Designing a nanobody against a VRR-NUC domain protein

The target is a VRR-NUC domain protein from Eubacteriales, and the sequence used here may be just one domain of it.

Target sequence: MKREGALAGVSDIFLPVARGGYHGLYIELKVKGGKLSTAQEWWLWETECQGYCSKVCFGWIEAKEVIEKYLGGGLKTNVS

The site centers on a helical stretch of the target that carries Thr38, Glu41, Trp42, Leu44, Trp45, Glu48 and Cys49. A strand adds Ser54 to Val56, and loops add Tyr22, Leu36, Ser37 and Lys76 to Val79.

Starting nanobody: QVQLVESGGGLVQAGGSLRLSCAASGSISLINVTGWYRQAPGKQRELVAAINSLDITEYADSVKGRFTLSRDNAKNTVYLQMNSLKPEDTAVYYCNVYVTQLYWGQGTQVTVSS

Predicted complex (target, then binder):
């Protein structure tokens, strides 16, 4: 099953819930030792420029911690 | 924590050149993308140029051929060389970097007189 072919770099997880000044949370989920592709680097940066919280997580434990922190408001934008 | 300092802005005549610098300091493990945005009064902030960790660059159509990004990894600094400046380039220029989150600089004013 293929990812969206026209939107290379799209993160694996999206939570459409506003918290901490962000519009939502994107998570790129990597296996340990995994590397970002060029498309993923651009996606992470572009989504942050557009007001999303965008994180790279290595493994599900890390992703769970990020999701919980985000939903609790612990990840706040530093843009006034 | 990452801090960004923009410099190199100023007043220049149309057709002139400026070189902007974006110097990063602090807890820098790996800078993935550095970008330049600009905002003129009463207008939306717009992308000018960006460079990723492999020195792949993107430019807005309005600046292609006139602006050039480069990077000095030893100084953690990205430069925006702006040539053939036009009054339409007048704006506050902001750099940003993504490390583990997005960080913005405070901006540097570029004013191009006709």
């Amino acid at each position: 099953m293929k990812r969206e072919g026209a939107l290379a770099g799209v993160s694996d997880i999206f939570l459409p819930v506003a918290r901490g000044g962000y519009h939502g949370l994107y998570i790129e989920l990597k296996v340990k030792g995994g590397k970002l592709s060029t498309a993923q680097e651009w996606w992470l940066w572009e989504t942050e420029c557009q007001g999303y919280c965008s994180k790279v997580c290595f493994g599900w434990i890390e992703a769970k911690e990020v999701i919980e922190k985000y939903l609790g408001g612990g990840l706040k934008t530093n843009v006034s | 924590q990452v801090q960004l300092v923009e410099s190199g802005g100023g007043l220049v005549q149309a057709g002139g050149s400026l070189r902007l610098s974006c110097a990063a300091s602090g807890s820098i493990s790996l800078i993935n993308v550095t970008g330049w945005y600009r905002q003129a009064p009463g207008k939306q902030r717009e992308l000018v140029a960006a460079i990723n960790s492999l020195d792949i660059t993107e430019y807005a159509d309005s600046v292609k051929g006139r602006f050039t990004l480069s990077r000095d990894n030893a100084k953690n600094t990205v430069y925006l060389q702006m040539n053939s400046l036009k009054p339409e380039d007048t704006a506050v220029y902001y750099c940003n970097v993504y490390v583990t989150q997005l960080y913005w600089g405070q901006g540097t004013q570029v004013t191009v007189s006709s």

Residues are numbered sequentially along each chain, not by an antibody scheme. Every structure and binding outcome described here is computed rather than measured. Each mutant is made from, and compared with, the working design, meaning the best one so far.

After A50P/Y98F, how well does the nanobody bind?

Result: Probably far less well than before. Binder Ala50 lies against target Trp42 and Trp45, while binder Tyr98 rests on target Leu44, Trp45 and Glu48 and hydrogen-bonds to the backbone of target Ser54. The mutant cannot be placed reliably. Phenylalanine lacks the hydroxyl and proline may distort the backbone, so either could be responsible.

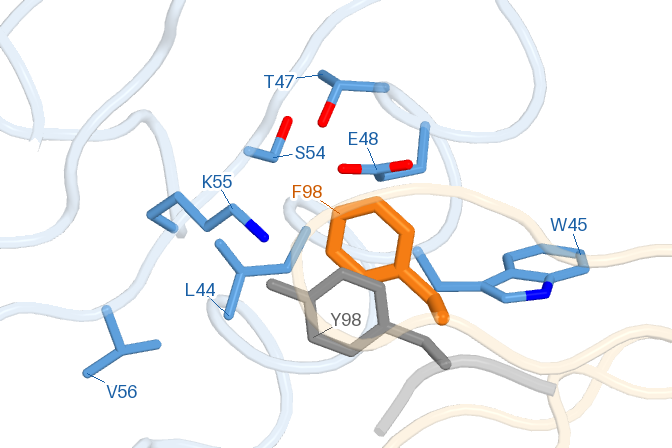
Y98F laid onto the earlier pose near target Leu44, Trp45 and Ser54, with the old side chain gray, the new one orange and target residues blue. Throughout, dashed lines are the polar contacts of just the one model drawn; a bond that most other predictions lack is treated as absent in the text.

Is S53K/Y98Q expected to be affinity-enhancing or affinity-reducing?

Result: Expected to be strongly reducing. Binder Ser53 hydrogen-bonds to target Glu41. Lysine could in principle pair with that acid, but no trustworthy complex emerges. Its length may be awkward, or glutamine may be a poor stand-in for the ring of binder Tyr98.

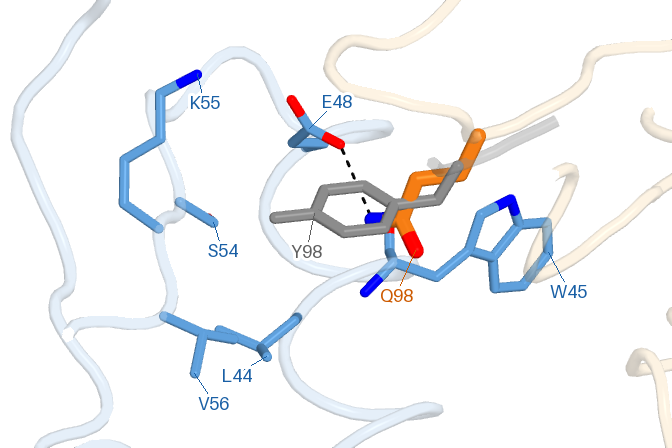
Y98Q beside target Leu44, Trp45, Glu48 and Ser54.

Does the I56G/Q101R mutant bind more tightly than the working design?

Result: Yes, it is predicted to bind more tightly, and it becomes the working design. In CDR3, binder Gln101 only grazes the target. The longer Arg101, rich in hydrogen-bond donors, bonds to target Tyr22 and the Lys76 backbone and lies against Asn78. In CDR2, binder position 56 stays marginal, while binder Leu54 gains contact with target Thr38. Arginine seems the likelier contributor, though it is not tested alone.

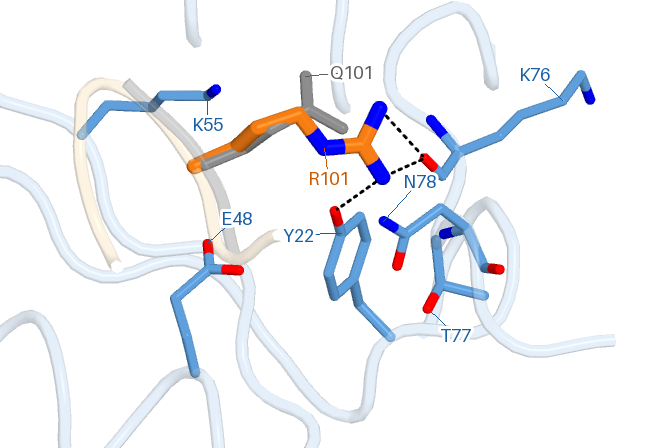
Q101R with target Tyr22, Lys76 and Asn78.

Does G35R/Y98W hurt or help binding?

Result: It is predicted to hurt greatly, leaving no dependable binding mode. Binder Gly35, in CDR1, just brushes target Trp45, and there may be no room for arginine. Tryptophan keeps binder position 98 aromatic, but is bulkier than tyrosine and lacks its hydroxyl.

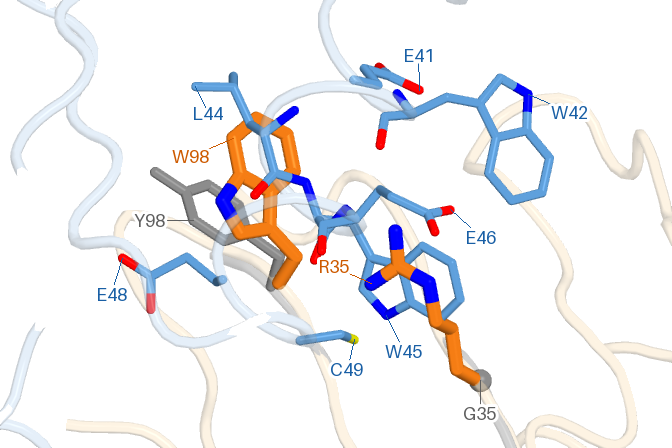
G35R/Y98W laid onto the earlier pose near target Leu44, Trp45 and Glu48.

How well does the nanobody bind after G56N/Y98A?

Result: Probably much less well, and its position on the target is unresolved. Binder Gly56 hardly meets target Trp42, whereas alanine strips binder Tyr98 of both its packing ring and its hydroxyl. That loss is the more plausible cause.

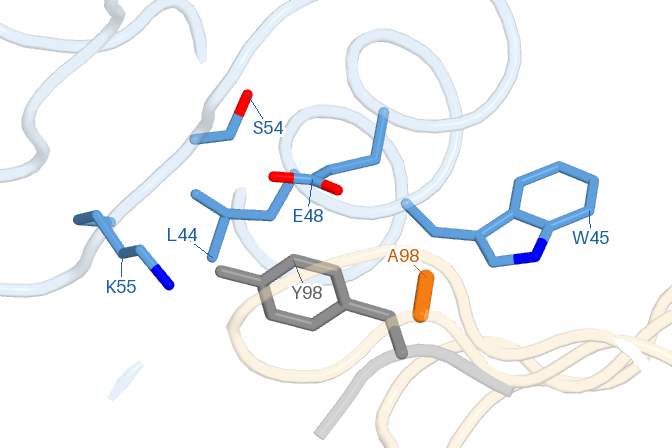
Y98A on the earlier pose, beside target Leu44, Trp45 and Glu48.

Should R101L/Y103G enhance or reduce affinity?

Result: It is expected to reduce it sharply, with no convincing complex. Leucine cannot make the side-chain hydrogen bonds that binder Arg101 offers target Tyr22 and Lys76. Binder Tyr103 only skims target Asn78, but glycine there might loosen CDR3.

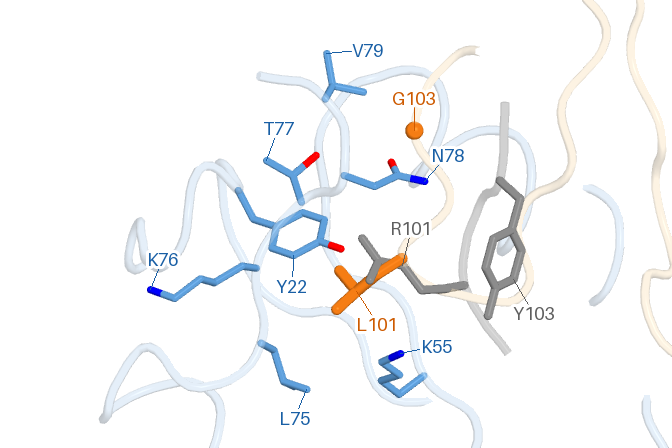
R101L/Y103G on the earlier pose, near target Tyr22, Lys76 and Asn78.

Does I51D/L102S bind more tightly than the working design?

Result: No, far less tightly in the prediction, which finds no reliable placement. Binder Leu102 packs against target Glu48 and Cys49, and its backbone hydrogen-bonds to that glutamate. Serine offers much less nonpolar surface. Binder Ile51 scarcely reaches target Trp42, but a charge there could disturb the nanobody's own fold.

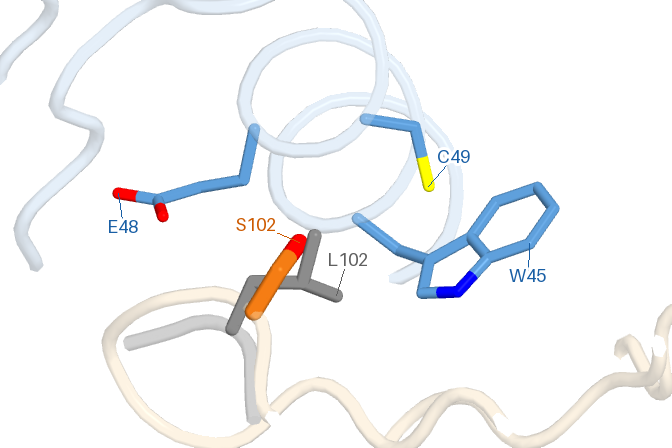
L102S on the earlier pose, beside target Trp45, Glu48 and Cys49.

Does V33R/G56M help binding or hurt it?

Result: It hurts predicted binding badly. Binder Val33 nestles against target Glu41, Trp42 and Trp45, a setting that may suit a compact nonpolar group better than a long, charged arginine. Without a credible mutant complex, a role for methionine at the marginal binder position 56 cannot be excluded.

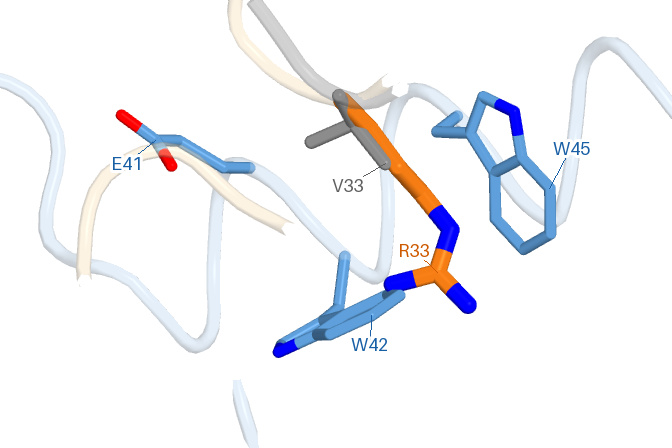
V33R on the earlier pose, among target Glu41, Trp42 and Trp45.

After G35T/S53I, how well does the nanobody bind?

Result: Probably far less well, with no settled pose. In the working design, binder Ser53 hydrogen-bonds to target Glu41 through both backbone and side chain, and isoleucine has no hydroxyl to offer. Threonine at binder position 35 may also crowd target Trp45.

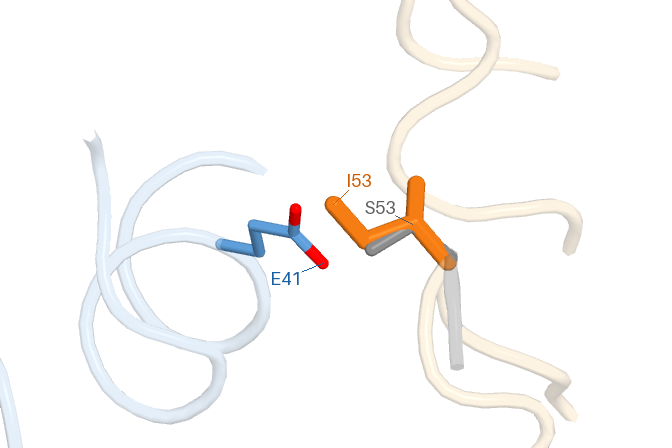
S53I on the earlier pose, beside target Glu41.

Is V33Y/N96Y expected to enhance or reduce affinity?

Result: Expected to reduce it greatly. Binder Val33 packs against target Trp45, and binder Asn96 hydrogen-bonds to the same residue. Two tyrosine rings may overfill this space, although the mutant's placement is too uncertain to show it.

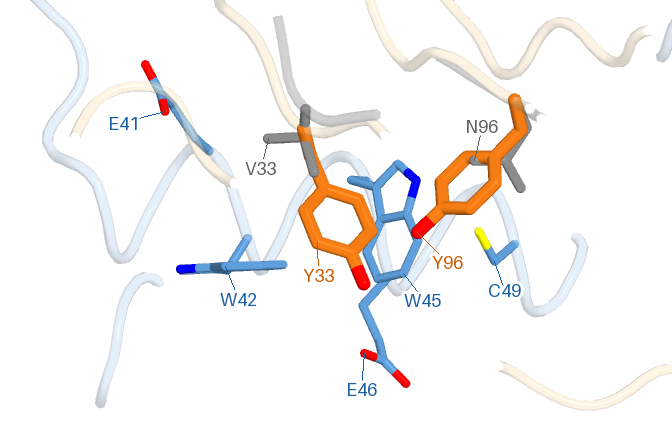
V33Y/N96Y on the earlier pose, near target Glu41, Trp42 and Trp45.

Does G35T/L54F hold the target more tightly than the working design does?

Result: No, it is predicted to bind far less tightly, and its contacts cannot be read with confidence. Binder Leu54 rests on target Thr38, and phenylalanine keeps that position nonpolar but enlarges it. Threonine again adds bulk near target Trp45, and its presence in another poor mutant makes it a suspect.

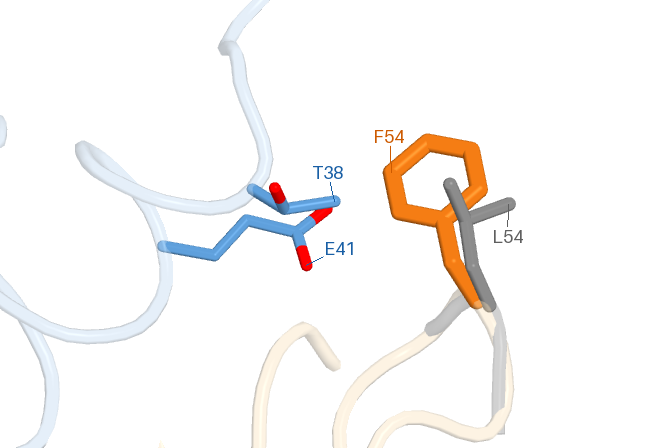
L54F on the earlier pose, beside target Thr38 and Glu41.

Does S53V/L102I hurt or help?

Result: It is computed to hurt binding severely, and no clear pose remains. Valine removes the hydroxyl that binder Ser53 presents to target Glu41. Isoleucine branches closer to the backbone than binder Leu102 does, and may fit target Glu48 and Cys49 less well.

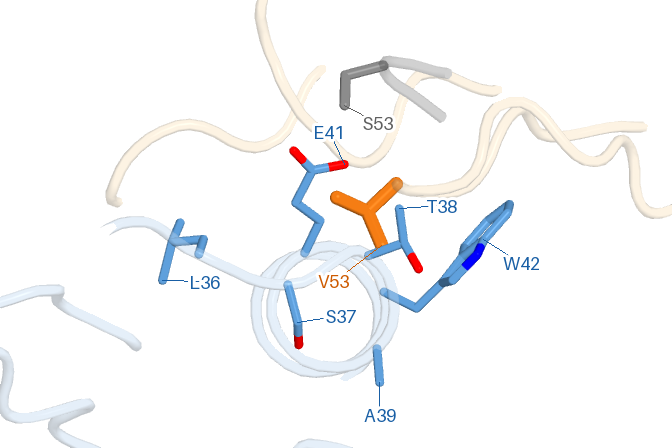
S53V on the earlier pose, near target Thr38, Glu41 and Trp42.

How well does the nanobody bind with Y98L/R101K?

Result: Probably much less well, with no reliable complex to inspect. Leucine is hydrophobic but lacks the ring and hydroxyl that binder Tyr98 brings to target Trp45 and Ser54. Lysine keeps the charge of binder Arg101 but may not bridge target Tyr22 and Lys76 as the broader guanidinium group can.

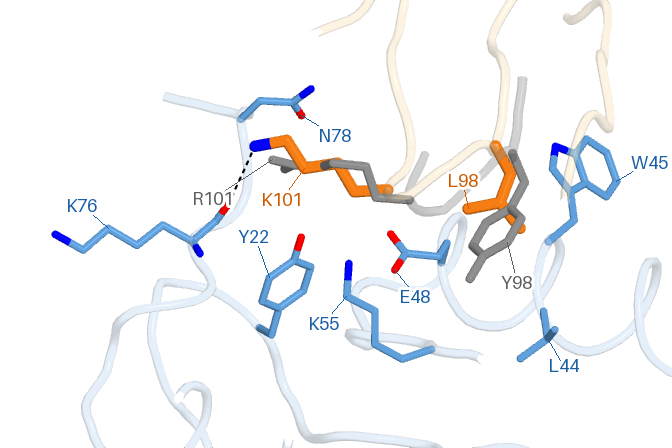
Y98L/R101K with target Tyr22, Trp45, Glu48 and Lys76.

Is L102D/Y103H likely to be affinity-enhancing or affinity-reducing?

Result: Expected to be strongly reducing. Replacing binder Leu102 with aspartate would put a negative charge by target Glu48, while binder Tyr103 has little contact to lose. Repulsion and lost packing are reasonable inferences, but the mutant's pose is undetermined.

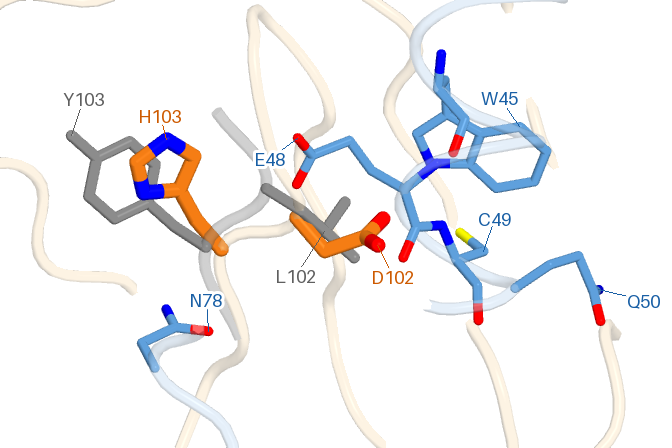
L102D/Y103H on the earlier pose, near target Glu48, Cys49 and Asn78.

Does E58N/T100D bind more tightly than the working design?

Result: Yes, more tightly by prediction, and both substitutions are carried forward. Binder Glu58 packs against target Trp42, which Asn58 only brushes. Binder Asp100 keeps the backbone hydrogen bond that threonine makes to target Lys55. An acid near that lysine might be favorable, but the contacts do not explain the gain.

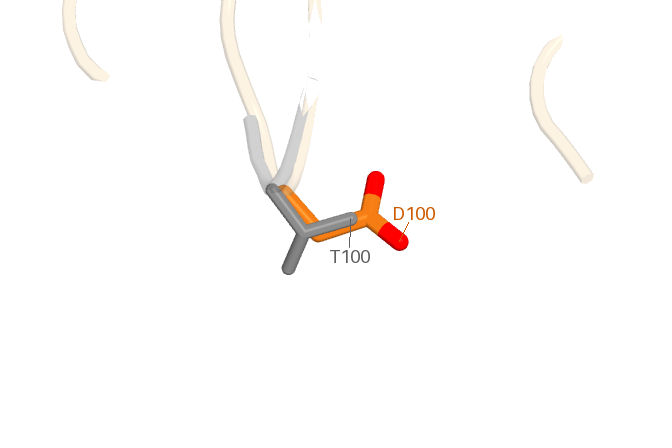
T100D, with no target residue close enough to be drawn.

Does A50L/N96K hurt or help binding?

Result: It is predicted to hurt greatly, and the nanobody finds no firm position. Leucine may be too large for the place binder Ala50 occupies against target Trp42 and Trp45. Lysine replaces binder Asn96, a short hydrogen-bonding partner of target Trp45, with a long charged chain.

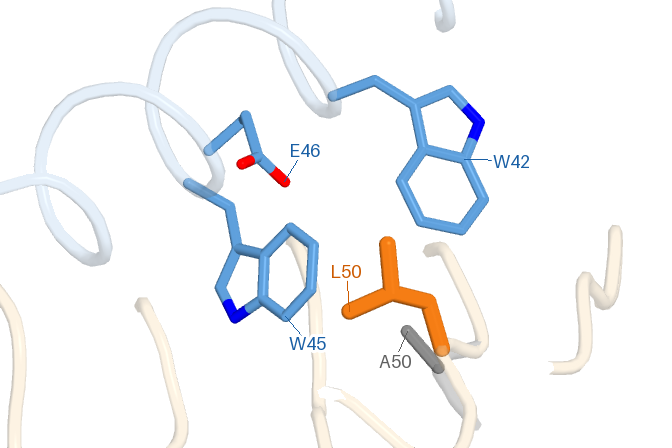
A50L on the earlier pose, beside target Trp42 and Trp45.

After G35V/N52Y, how well does the nanobody bind?

Result: Probably far less well, despite new contacts. Binder Val35 now presses on target Trp45, and binder Tyr52 covers target Thr38 and Glu41 as well as the Trp42 that asparagine touches. Binder Ile31, Leu47 and Asn96 also gain packing. However, binder Val33 loses both target tryptophans, and binder Tyr37 loses target Cys49. The added bulk seems to displace more valuable contacts.

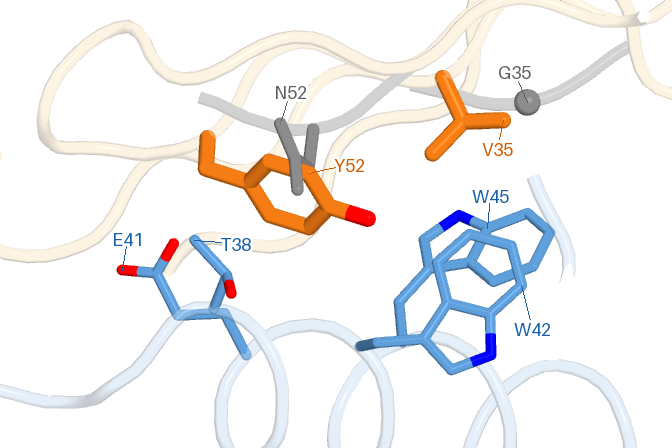
G35V/N52Y with target Thr38, Glu41, Trp42 and Trp45.

Is N32T/L54F expected to be affinity-enhancing or affinity-reducing?

Result: Expected to be enhancing, and both substitutions are kept. Binder Thr32 lies against target Glu41, as asparagine does. Where binder Leu54 meets only target Thr38, the broader Phe54 also covers target Ser37 and Glu41, and binder Asn52 gains a hydrogen bond to target Thr38. The ring plausibly helps, though neither substitution is isolated. Its acceptance here suggests that threonine is the trouble in G35T/L54F.

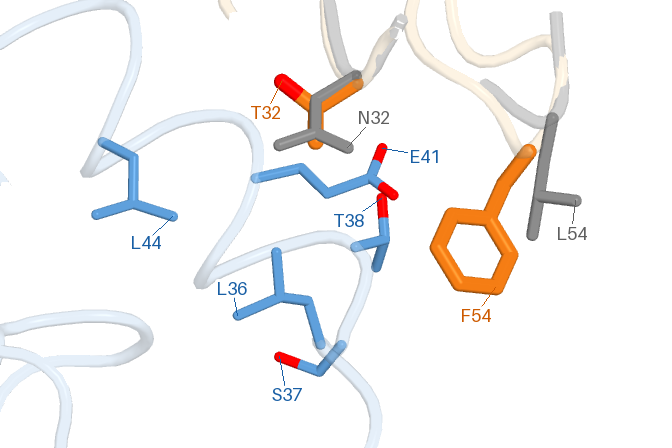
N32T/L54F with target Ser37, Thr38 and Glu41.

The best design overall carries N32T/L54F/I56G/E58N/T100D/Q101R. It is predicted to bind far better than the starting nanobody, with a confidently modelled interface.

Final sequence: QVQLVESGGGLVQAGGSLRLSCAASGSISLITVTGWYRQAPGKQRELVAAINSFDGTNYADSVKGRFTLSRDNAKNTVYLQMNSLKPEDTAVYYCNVYVDRLYWGQGTQVTVSS

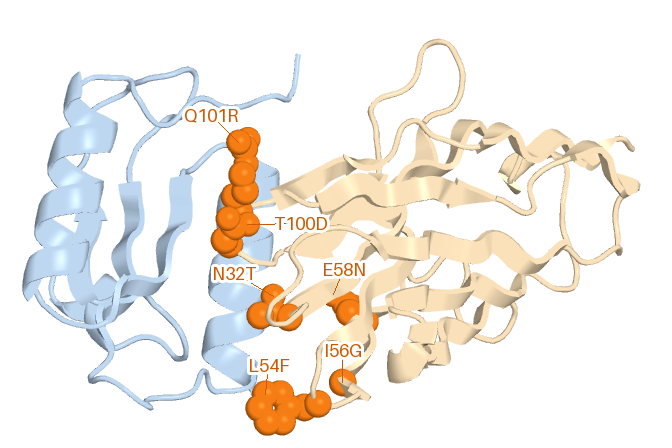
The whole final complex, with the target pale blue, the binder pale orange and side chains that differ from the start as orange spheres.

The predictions favor a binder that leaves room for target Trp42 and Trp45. That means compact residues at binder Val33, Gly35 and Ala50, a short hydrogen-bonding Asn96, and framework packing from Tyr37 and Leu47. They also favor the ring and hydroxyl of binder Tyr98, which span the target's helix and strand, the hydroxyl of binder Ser53 at target Glu41, and a nonpolar binder Leu102 against target Glu48 and Cys49.

The predicted gains come around this center. Binder Phe54 offers a broad ring near target Thr38, and binder Arg101 reaches target Lys76 and Asn78, although its bond to target Tyr22 is absent from the final model. The predictions argue against adding bulk or charge around the target tryptophans, replacing binder Tyr98 or Ser53, or putting an acid at binder position 102. Because the substitutions all come in pairs, each single-position preference remains an inference.